# A nanobody against 3-dehydroquinate dehydratase

Target, 3-dehydroquinate dehydratase: MSRLLLLNGPNLGILGQREPEVYGKATLADIEAAVAQEVKDNGWDVVSVQRESEGELIQAIQSNYDTVGAIVNPGALMIAGWSLRDALANYPRPWIEVHLSNVWAREQFRHESVIAPLASGIVVGLGAYGYELAARALLNLTRD

Starting nanobody, numbered sequentially along the chain: EVQLVESGGGLVQAGGSLRLSCVASGITVSESLLAWYRQPPGNERDWVATIYDTSIYYADSVKGRFTVSRDNAKNTLYLQMNSLEPEDTATYYCWDFFSDIWGQGTLVTVSS

Here is the predicted structure of the unmutated complex.
């Protein structure tokens, strides 16, 4: 059974749970269900991991090298996630970086992501829908 | 508990300089992503500058005039403001990204 890895990083207690005008109202469970629905007809299951610790996210990546691809929302680790970057460099499949907000419409310090150069693609600014688009992108990238 | 306390605001003539301080407790300044924001009277809060590790970012409106620095021994973030203009008049806040804690602010007034 092929599996898609869905990673959501730490917000250190704040990311994704407040500022609904920035991040929307969708819950992690809503996102997981939407991604599962997108990949269901292709026979993929979803392994969803959300952790507050960078180390635990690294362990999740290392424990899931047998997945066919990944969707990664790094949260604040887009700025500080140099160890996460090293772990993703070893991930052997395509993966898509996702942000709920359009980070380029926000402060300049959000315009660079330490993991983005390693991603197969990036989706920003489309709220929870961006995860569905990332799932569709991975179905396309892994075709054949 | 994270606390940030700004100081150093005041009245200054256009073209002058002022240094703001933000004393932190509950976090270590050298390990934090810290920023300065400002709120002009009657307006929204605007980003000014951010420091994290060795990277420093400035808003275009202050680049070349403002400098962020830290004193790790005093656990203090600084904003050196040079060539001040009346448009720089605002309440200045420091902010810690990881805790999402704001200081109470310090008022800077730049007279023409």
């Amino acid at each position: 059974m092929s599996r898609l890895l869905l990673l959501n990083g730490p917000n250190l207690g704040i990311l994704g749970q407040r500022e609904p005008e920035v991040y929307g109202k969708a819950t992690l469970a809503d996102i997981e269900a939407a991604v599962a629905q997108e990949v269901k007809d292709n026979g993929w299951d979803v392994v969803s991991v959300q952790r507050e610790s960078e180390g635990e996210l690294i362990q999740a990546i290392q424990s899931n090298y047998d997945t066919v691809g990944a969707i990664v929302n790094p949260g604040a680790l887009m700025i500080a996630g140099w160890s996460l970057r090293d772990a993703l460099a070893n991930y052997p499949r395509p993966w898509i970086e996702v942000h709920l907000s359009n980070v380029w419409a926000r402060e300049q310090f959000r315009h660079e992501s330490v993991i983005a150069p390693l991603a197969s693609g990036i989706v920003v600014g489309l709220g929870a829908y961006g995860y569905e688009l990332a799932a569709r992108a991975l179905l396309n990238l892994t075709r054949d | 508990e994270v606390q940030l306390v700004e100081s150093g605001g005041g009245l200054v003539q256009a073209g002058g300089s002022l240094r703001l301080s933000c004393v932190a407790s509950g976090i270590t300044v050298s390990e934090s992503l810290l920023a300065w924001y400002r709120q002009p009277p009657g307006n929204e809060r605007d980003w000014v500058a951010t420091i994290y590790d060795t990277s420093i970012y400035y808003a275009d409106s202050v680049k070349g005039r403002f400098t962020v620095s830290r004193d790790n021994a005093k656990n203090t973030l600084y904003l050196q403001m040079n060539s001040l203009e009346p448009e720089d008049t605002a309440t200045y806040y420091c902010w810690d990204f990881f805790s999402d804690i704001w200081g109470q602010g310090t008022l800077v007034t730049v007279s023409s």

Every structure and binding outcome here is a computed prediction, and none is measured.

## CDR2 and the target's Ile79, Ala80 and Phe109

Round 1 combines Val29Ile and Tyr52His. The binder's Val29 has no steady target contact, while Tyr52 rests against target Ile79 and Ala80. Applied to this binder, the pair is predicted to be detrimental to binding. No reliable pose emerges. Histidine may cover this nonpolar patch poorly, but neither substitution is isolated.

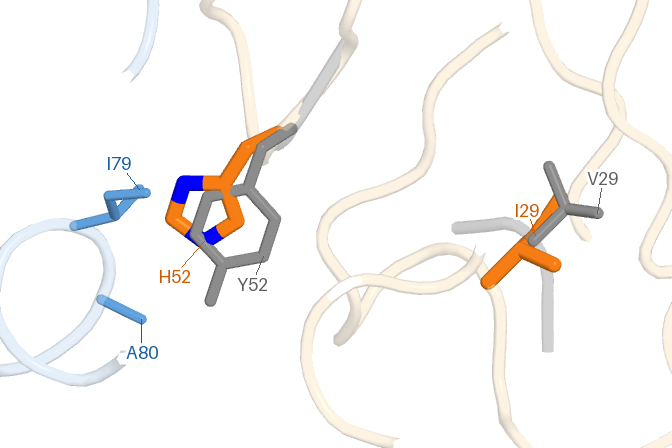
Tyr52His and Val29Ile with target Ile79 and Ala80, showing old side chains in gray, new ones in orange and target residues in blue. Dashes in these pictures mark polar contacts in a single prediction; the discussion ignores those that don't recur across predictions.

Round 2 makes Tyr57Arg, replacing a ring that touches target Phe109. With this substitution, predicted binding suffers. The binder's placement becomes uncertain, which suggests that in this setting arginine does not make up for the lost aromatic contact.

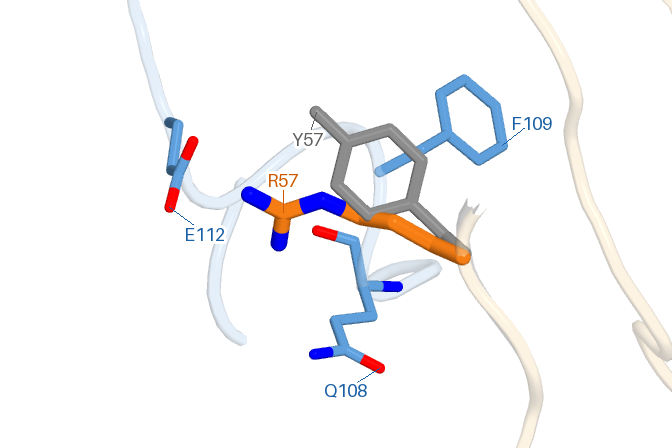
Tyr57Arg laid onto the earlier pose, with target Gln108, Phe109 and Glu112.

Round 3 tries Tyr52Asp, removing the ring beside target Ile79 and Ala80. The variant is predicted to underperform the working design, still the starting sequence. It has no dependable pose. A short, charged side chain is probably costly to bury against these nonpolar residues.

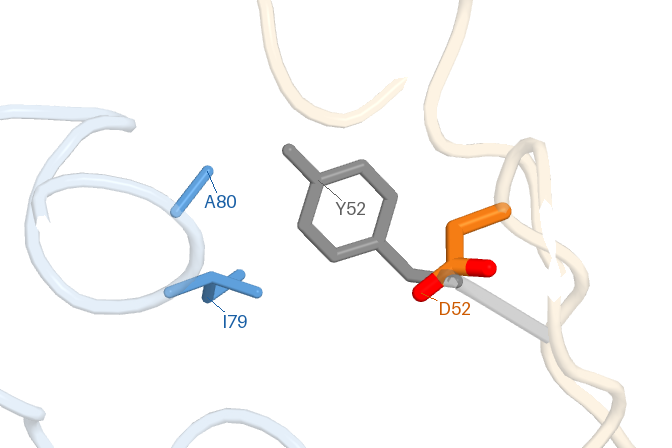
Tyr52Asp with target Ile79 and Ala80.

## Binder positions 52 and 98 around target Ala80

Round 4 pairs Tyr52Phe with Phe98Tyr. Tyr52 meets target Ile79 and Ala80, and Phe98, in CDR3, meets target Ala76 and Ala80. The variant is predicted to be affinity-lowering. One ring loses a hydroxyl and the other gains one, but without a settled pose, contacts cannot show which matters.

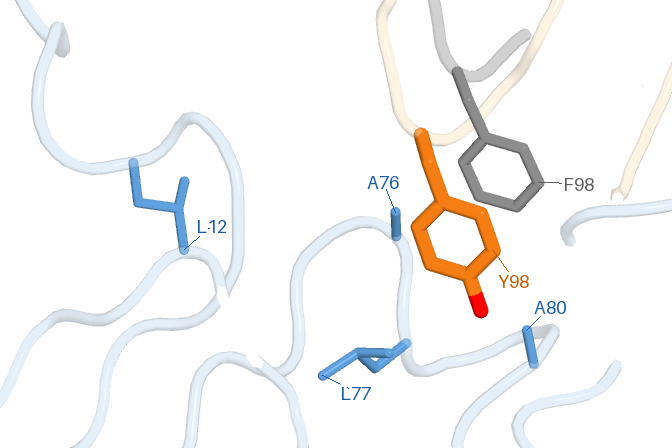
Phe98Tyr with target Leu12, Ala76, Leu77 and Ala80.

Round 5 replaces the same rings, which together cover target Ala76, Ile79 and Ala80, through Tyr52Ile and Phe98Trp. The prediction: a worse binder. Its position is unresolved. The branched isoleucine, the larger indole or both may fit this helical surface poorly.

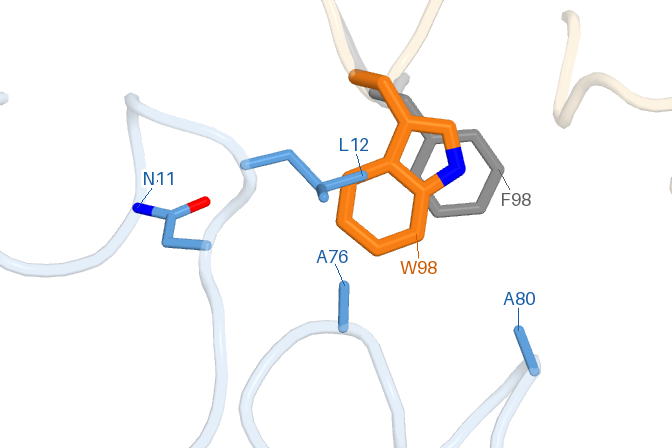
Phe98Trp laid onto the earlier pose, with target Asn11, Leu12, Ala76 and Ala80.

Round 6 isolates Phe98Tyr, at the contact with target Ala76 and Ala80. Applied alone, it is predicted to harm binding. No trustworthy pose results. Since only a hydroxyl is added, the site may lack room or a hydrogen-bond partner for it.

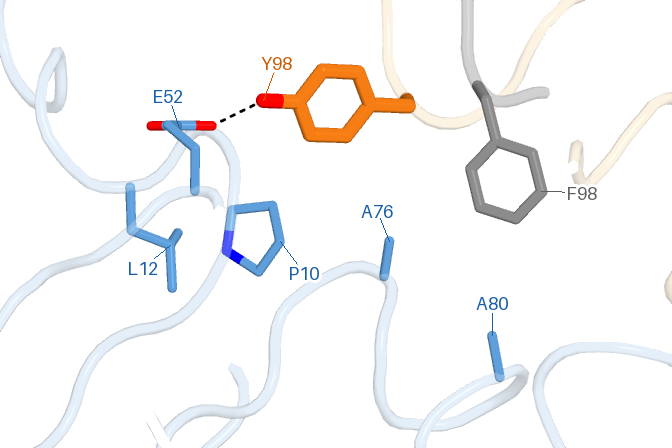
Phe98Tyr with target Pro10, Leu12, Glu52, Ala76 and Ala80.

## The edge near target Gln108 and the CDR3 rings

Round 7 makes Tyr58Asp in CDR2, where the tyrosine only grazes target Gln108. Here, modelled binding improves, and Asp58 enters the working design. Its contact with Gln108 is just as marginal, while binder Phe98 gains a backbone hydrogen bond to target Asn11. The local contacts do not explain the gain, though the binder may sit a little differently.

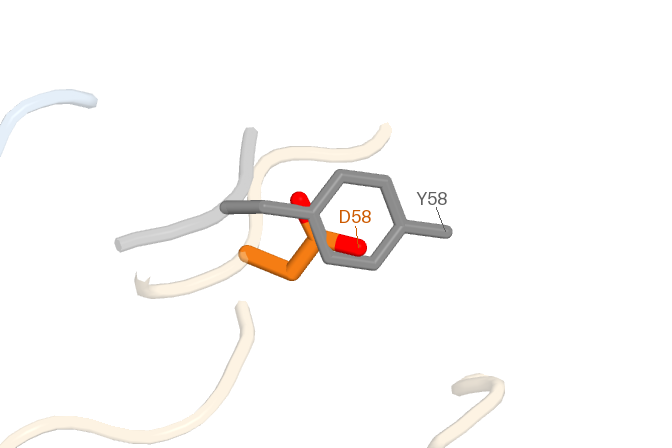
Tyr58Asp, with no target residue close enough to be drawn.

Round 8 combines Asp58Ser, Trp95Tyr and Phe98Tyr. Asp58 skims target Gln108, Trp95 touches target Phe109, and Phe98 engages target Asn11, Ala76 and Ala80. This binder is predicted to fall far short of the working design. No clear pose is found. Phe98Tyr, already unfavorable alone, plausibly contributes, but its share is unknown.

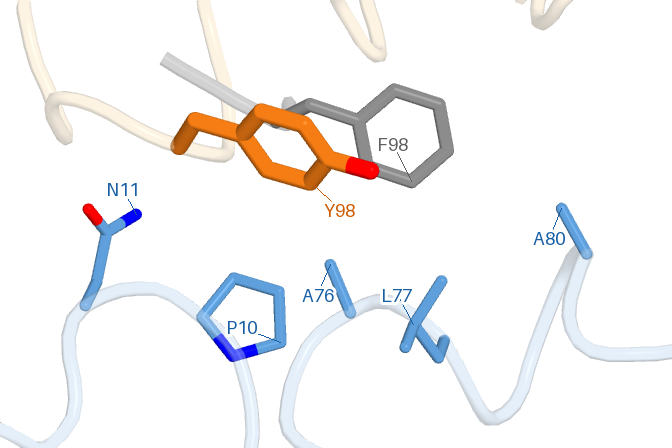
Phe98Tyr with target Pro10, Asn11, Ala76, Leu77 and Ala80.

Round 9 introduces Tyr52Trp, Phe97Trp and Ser99Thr. Tyr52 lies against target Ile79 and Ala80, Phe97 lies against target Ala76 and Ile79, and Ser99 hardly reaches target Asn11. The variant is computed to be affinity-enhancing, and all three substitutions are kept.

Trp52 and Thr99 retain their predecessors' contacts. Trp97 adds target Met78, Phe109 and Arg110, plus a hydrogen bond to the backbone of Ala76. Binder Phe98 shifts from target Ala76 to Ile79, and binder Trp47 leaves target Gln108. The indole at 97, with more surface and an NH donor, is a plausible source of the gain, but is not tested alone.

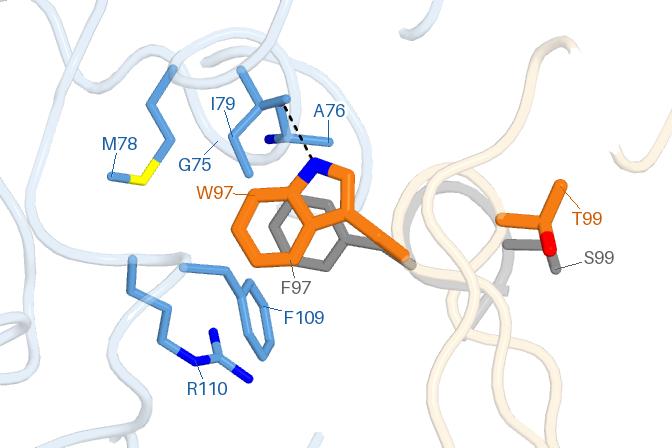
Phe97Trp and Ser99Thr with target Gly75, Ala76, Met78, Ile79, Phe109 and Arg110.

Round 10 joins Tyr57Phe with Phe98Val. Tyr57 contacts target Gln108 and Phe109, while Phe98 touches target Ile79 and Ala80 and bonds through its backbone to Asn11. The computed result: a much worse binder. It cannot be placed reliably. Valine may be too short to replace the ring, and the missing hydroxyl at 57 could also matter.

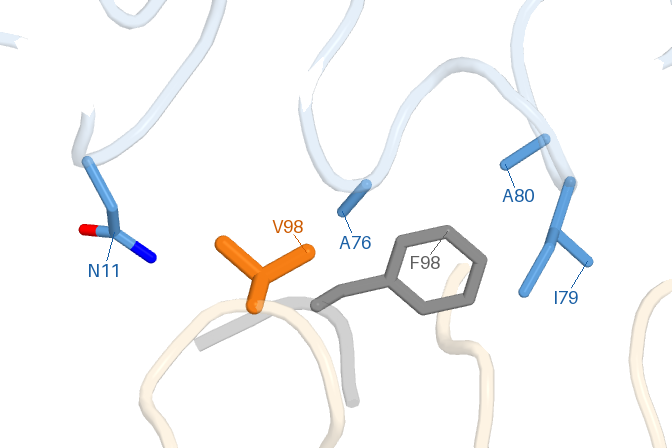
Phe98Val with target Asn11, Ala76, Ile79 and Ala80.

## Around target Phe109

Round 11 makes Thr50Leu and Thr54Ser in CDR2. Thr50 touches target Phe109, and Thr54 has no lasting contact. Applied to the working design, the pair is predicted to weaken binding.

Leu50 still meets Phe109, and Ser54 stays free. Binder Trp47 regains target Gln108 and binder Trp52 adds target Ala76 and Leu77. However, binder Leu33 loses target Ile79 and Phe109, and binder Tyr57 loses Gln108. The rearrangement may cost more than it returns.

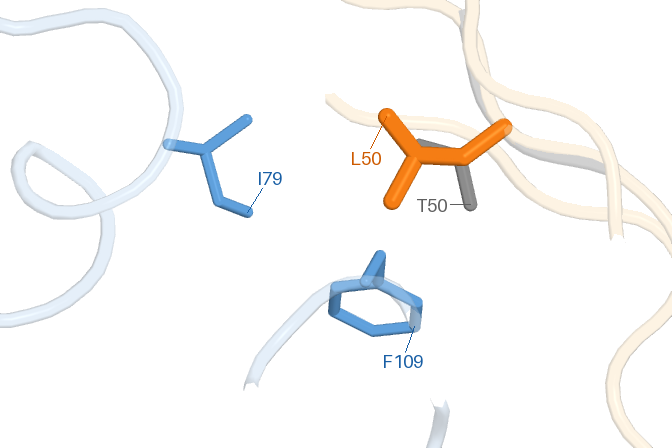
Thr50Leu with target Ile79 and Phe109, the old binder laid onto the new pose.

Round 12 pairs Thr50Leu with Tyr57Arg. Both old residues touch target Phe109, and Tyr57 also meets target Gln108. With this pair, predicted binding improves, and both are carried forward.

Leu50 stays against Phe109. Arg57 hydrogen-bonds to the backbone of target Met78, Ile79, Phe109 and Glu112, lying along the last three. Binder Trp47 and Trp52 make the same gains as in round 11. Binder Leu33 and Trp95 lose Phe109, and Trp97 loses its bond to target Ala76.

Arginine's long side chain and multiple donors suit bridging backbone carbonyls. Yet Tyr57Arg is unfavorable in round 2, as is the variant containing Leu50 in round 11. The bridge therefore probably depends on its surroundings, whether Leu50, the substitutions kept earlier or both.

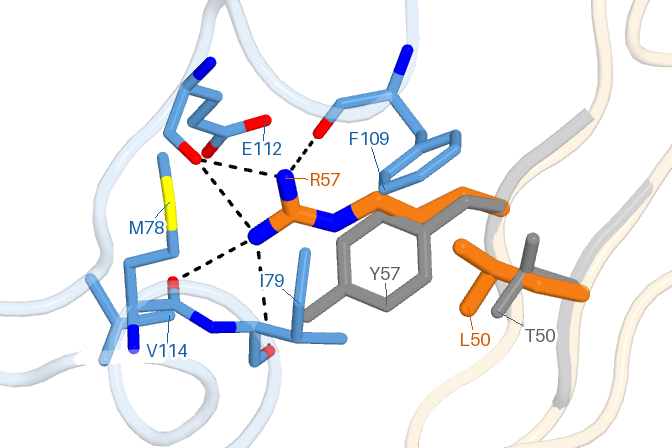
Tyr57Arg and Thr50Leu with target Met78, Ile79, Phe109, Glu112 and Val114, the old binder laid onto the new pose.

Round 13 tries Leu50Phe and Phe98Ile, whose old side chains contact target Phe109 and Ala76, respectively. This binder is expected to underperform the working design by a wide margin. Its pose is undetermined. Crowding at 50 and loss of the flat ring at 98 are both possible causes.

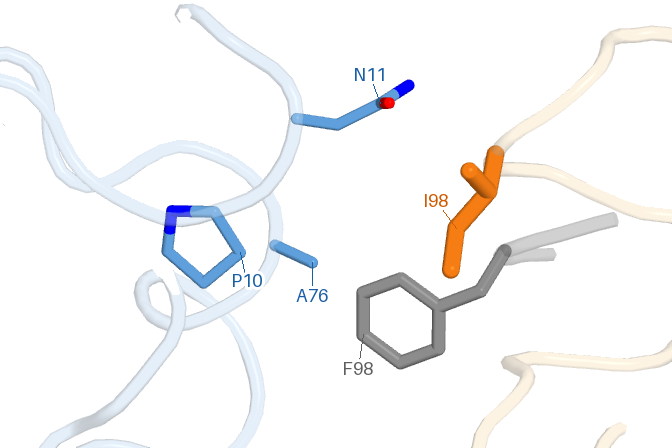
Phe98Ile with target Pro10, Asn11 and Ala76.

## CDR3 and the target's Arg18, Glu19 and Arg110

Round 14 combines Ala59Leu and Trp97Phe. Ala59 brushes target Gln108. Trp97 contacts target Ala76, Phe109 and Arg110, with a backbone hydrogen bond to Arg18. The variant is predicted to be strongly affinity-lowering. Leu59 now rests on Gln108, but Phe97 keeps only Ala76. The smaller ring's lost reach is the likelier cause, though Leu59 cannot be excluded.

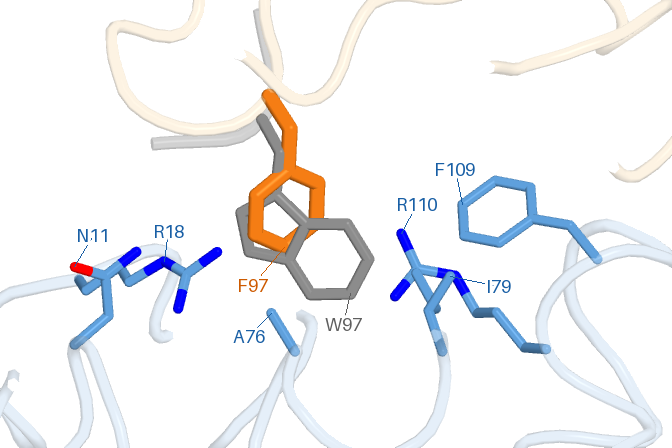
Trp97Phe with target Asn11, Arg18, Ala76, Ile79, Phe109 and Arg110.

Round 15 makes Leu33Ile, Leu50Pro and Asp100Lys. Leu33, in CDR1, touches target Ile79, Leu50 touches target Phe109, and Asp100 sits near the like charge of target Glu19. The prediction: a far worse binder. No credible pose remains. Proline may distort the binder's backbone, outweighing any charge relief from lysine, but the effects cannot be separated.

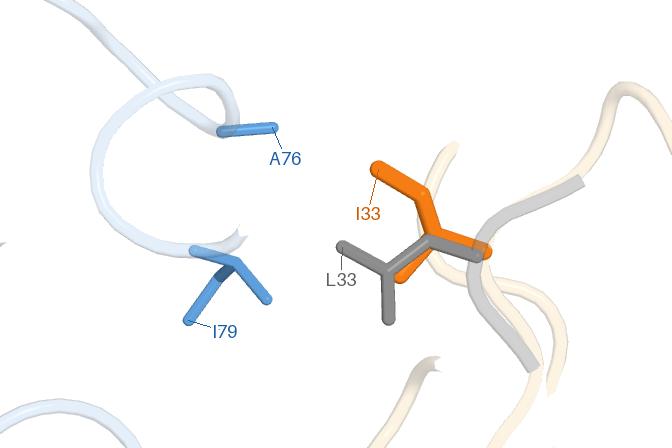
Leu33Ile laid onto the earlier pose, with target Ala76 and Ile79.

Round 16 introduces Leu50Thr, Arg57Glu and Trp97Glu. All three old residues touch target Phe109. Arg57 also makes the backbone bridge, and Trp97 reaches target Arg18, Ala76 and Arg110. Applied together, these substitutions are predicted to be highly detrimental to binding.

Thr50 and Glu57 contact only Phe109. Glu97 keeps Ala76 and forms a salt bridge with Arg110 and a backbone hydrogen bond to target Asn11. Binder Asp100 gains a salt bridge with Arg18, while binder Trp52 loses target Ala76 and Leu77 and binder Ser55 loses target Ala80. The new charge pairs apparently cannot replace the lost packing and arginine's hydrogen bonds, which a carboxylate cannot donate.

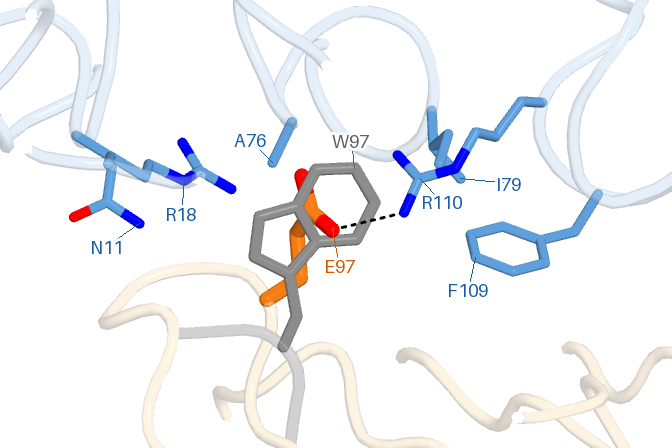
Trp97Glu with target Asn11, Arg18, Ala76, Ile79, Phe109 and Arg110.

## CDR2 beside target Ala80 and Trp82

Round 17 makes Ser55Lys, where the serine lies against target Ala80. With this single substitution, predicted binding suffers greatly. Lys55 touches target Ala80 and Trp82, and binder Trp97 gains target Ile79, but binder Arg57 loses its packing against target Phe109 and Glu112. A long, positive side chain may unsettle the nearby arginine.

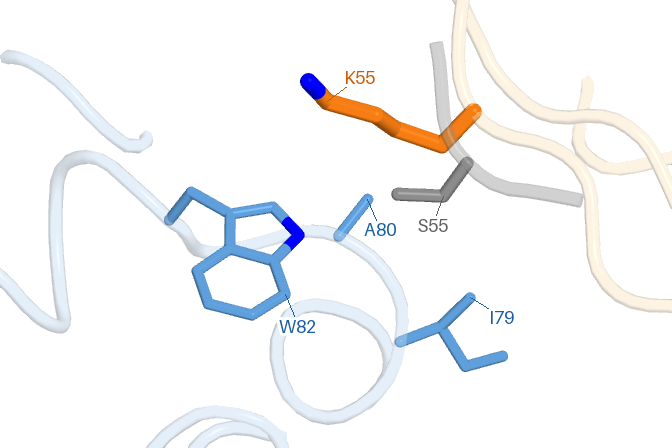
Ser55Lys with target Ile79, Ala80 and Trp82.

Round 18 pairs Trp52Tyr with Ser55Asp. Trp52 covers target Ala76, Leu77 and Ala80, and Ser55 also meets Ala80. This binder is predicted to outbind the working design, and replaces it. Tyr52 contacts target Ala76, Ile79 and Ala80, while Asp55 keeps Ala80 and hydrogen-bonds to target Trp82. A carboxylate suits the indole NH and may also complement binder Arg57, although the restored tyrosine could share the credit.

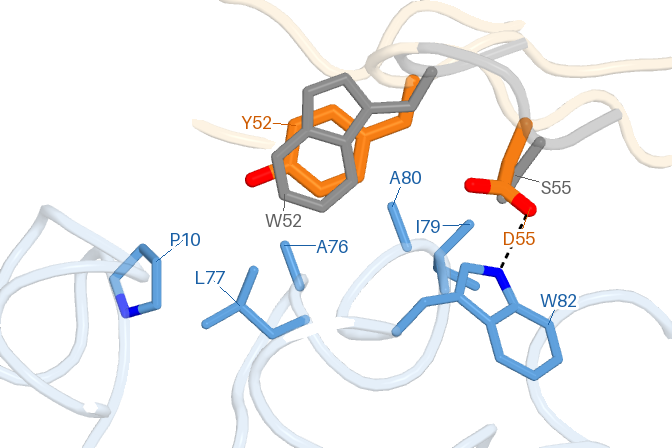
Trp52Tyr and Ser55Asp with target Pro10, Ala76, Leu77, Ile79, Ala80 and Trp82.

## The whole interface

The round 18 design is the best overall and is predicted to bind far better than the start, with a confidently modelled interface. It carries Thr50Leu, Ser55Asp, Tyr57Arg, Tyr58Asp, Phe97Trp and Ser99Thr.

Final sequence: EVQLVESGGGLVQAGGSLRLSCVASGITVSESLLAWYRQPPGNERDWVALIYDTDIRDADSVKGRFTVSRDNAKNTLYLQMNSLEPEDTATYYCWDWFTDIWGQGTLVTVSS

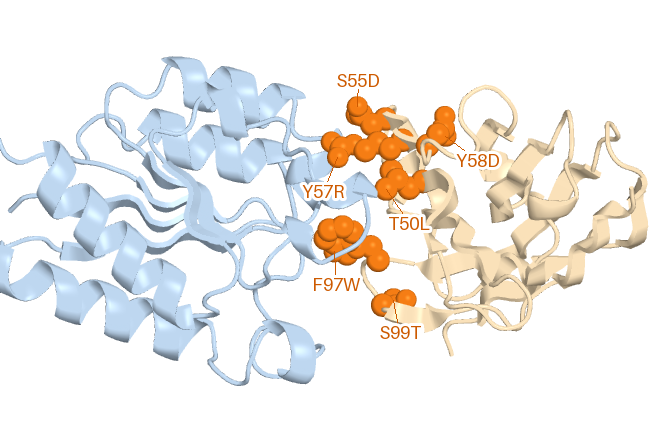
The final complex, with the target in pale blue, the binder in pale orange and side chains that differ from the start as orange spheres.

The predictions favor nonpolar cover over target Ala76, Ile79, Ala80 and Phe109. The binder supplies it with leucines at 33 and 50, tyrosine or tryptophan at 52, tryptophan at 97 and phenylalanine at 98. Its framework residues Tyr37, Trp47 and Asp60 engage the target's Glu107 to Phe109 stretch, but are never varied.

Around this core, the favored polar residues are Arg57, alongside Leu50, to bond with the target's backbone, and Asp55 to accept a hydrogen bond from target Trp82. Asp58 is also favored, for unclear reasons.

The predictions disfavor aspartate at 52, lysine at 55 and tyrosine at 98, each tested alone. Every variant replacing Phe98 loses ground, as do the combinations that shrink Trp97 or put proline or phenylalanine at 50. Overall, they favor keeping aromatic packing and backbone hydrogen bonds over trading them for salt bridges.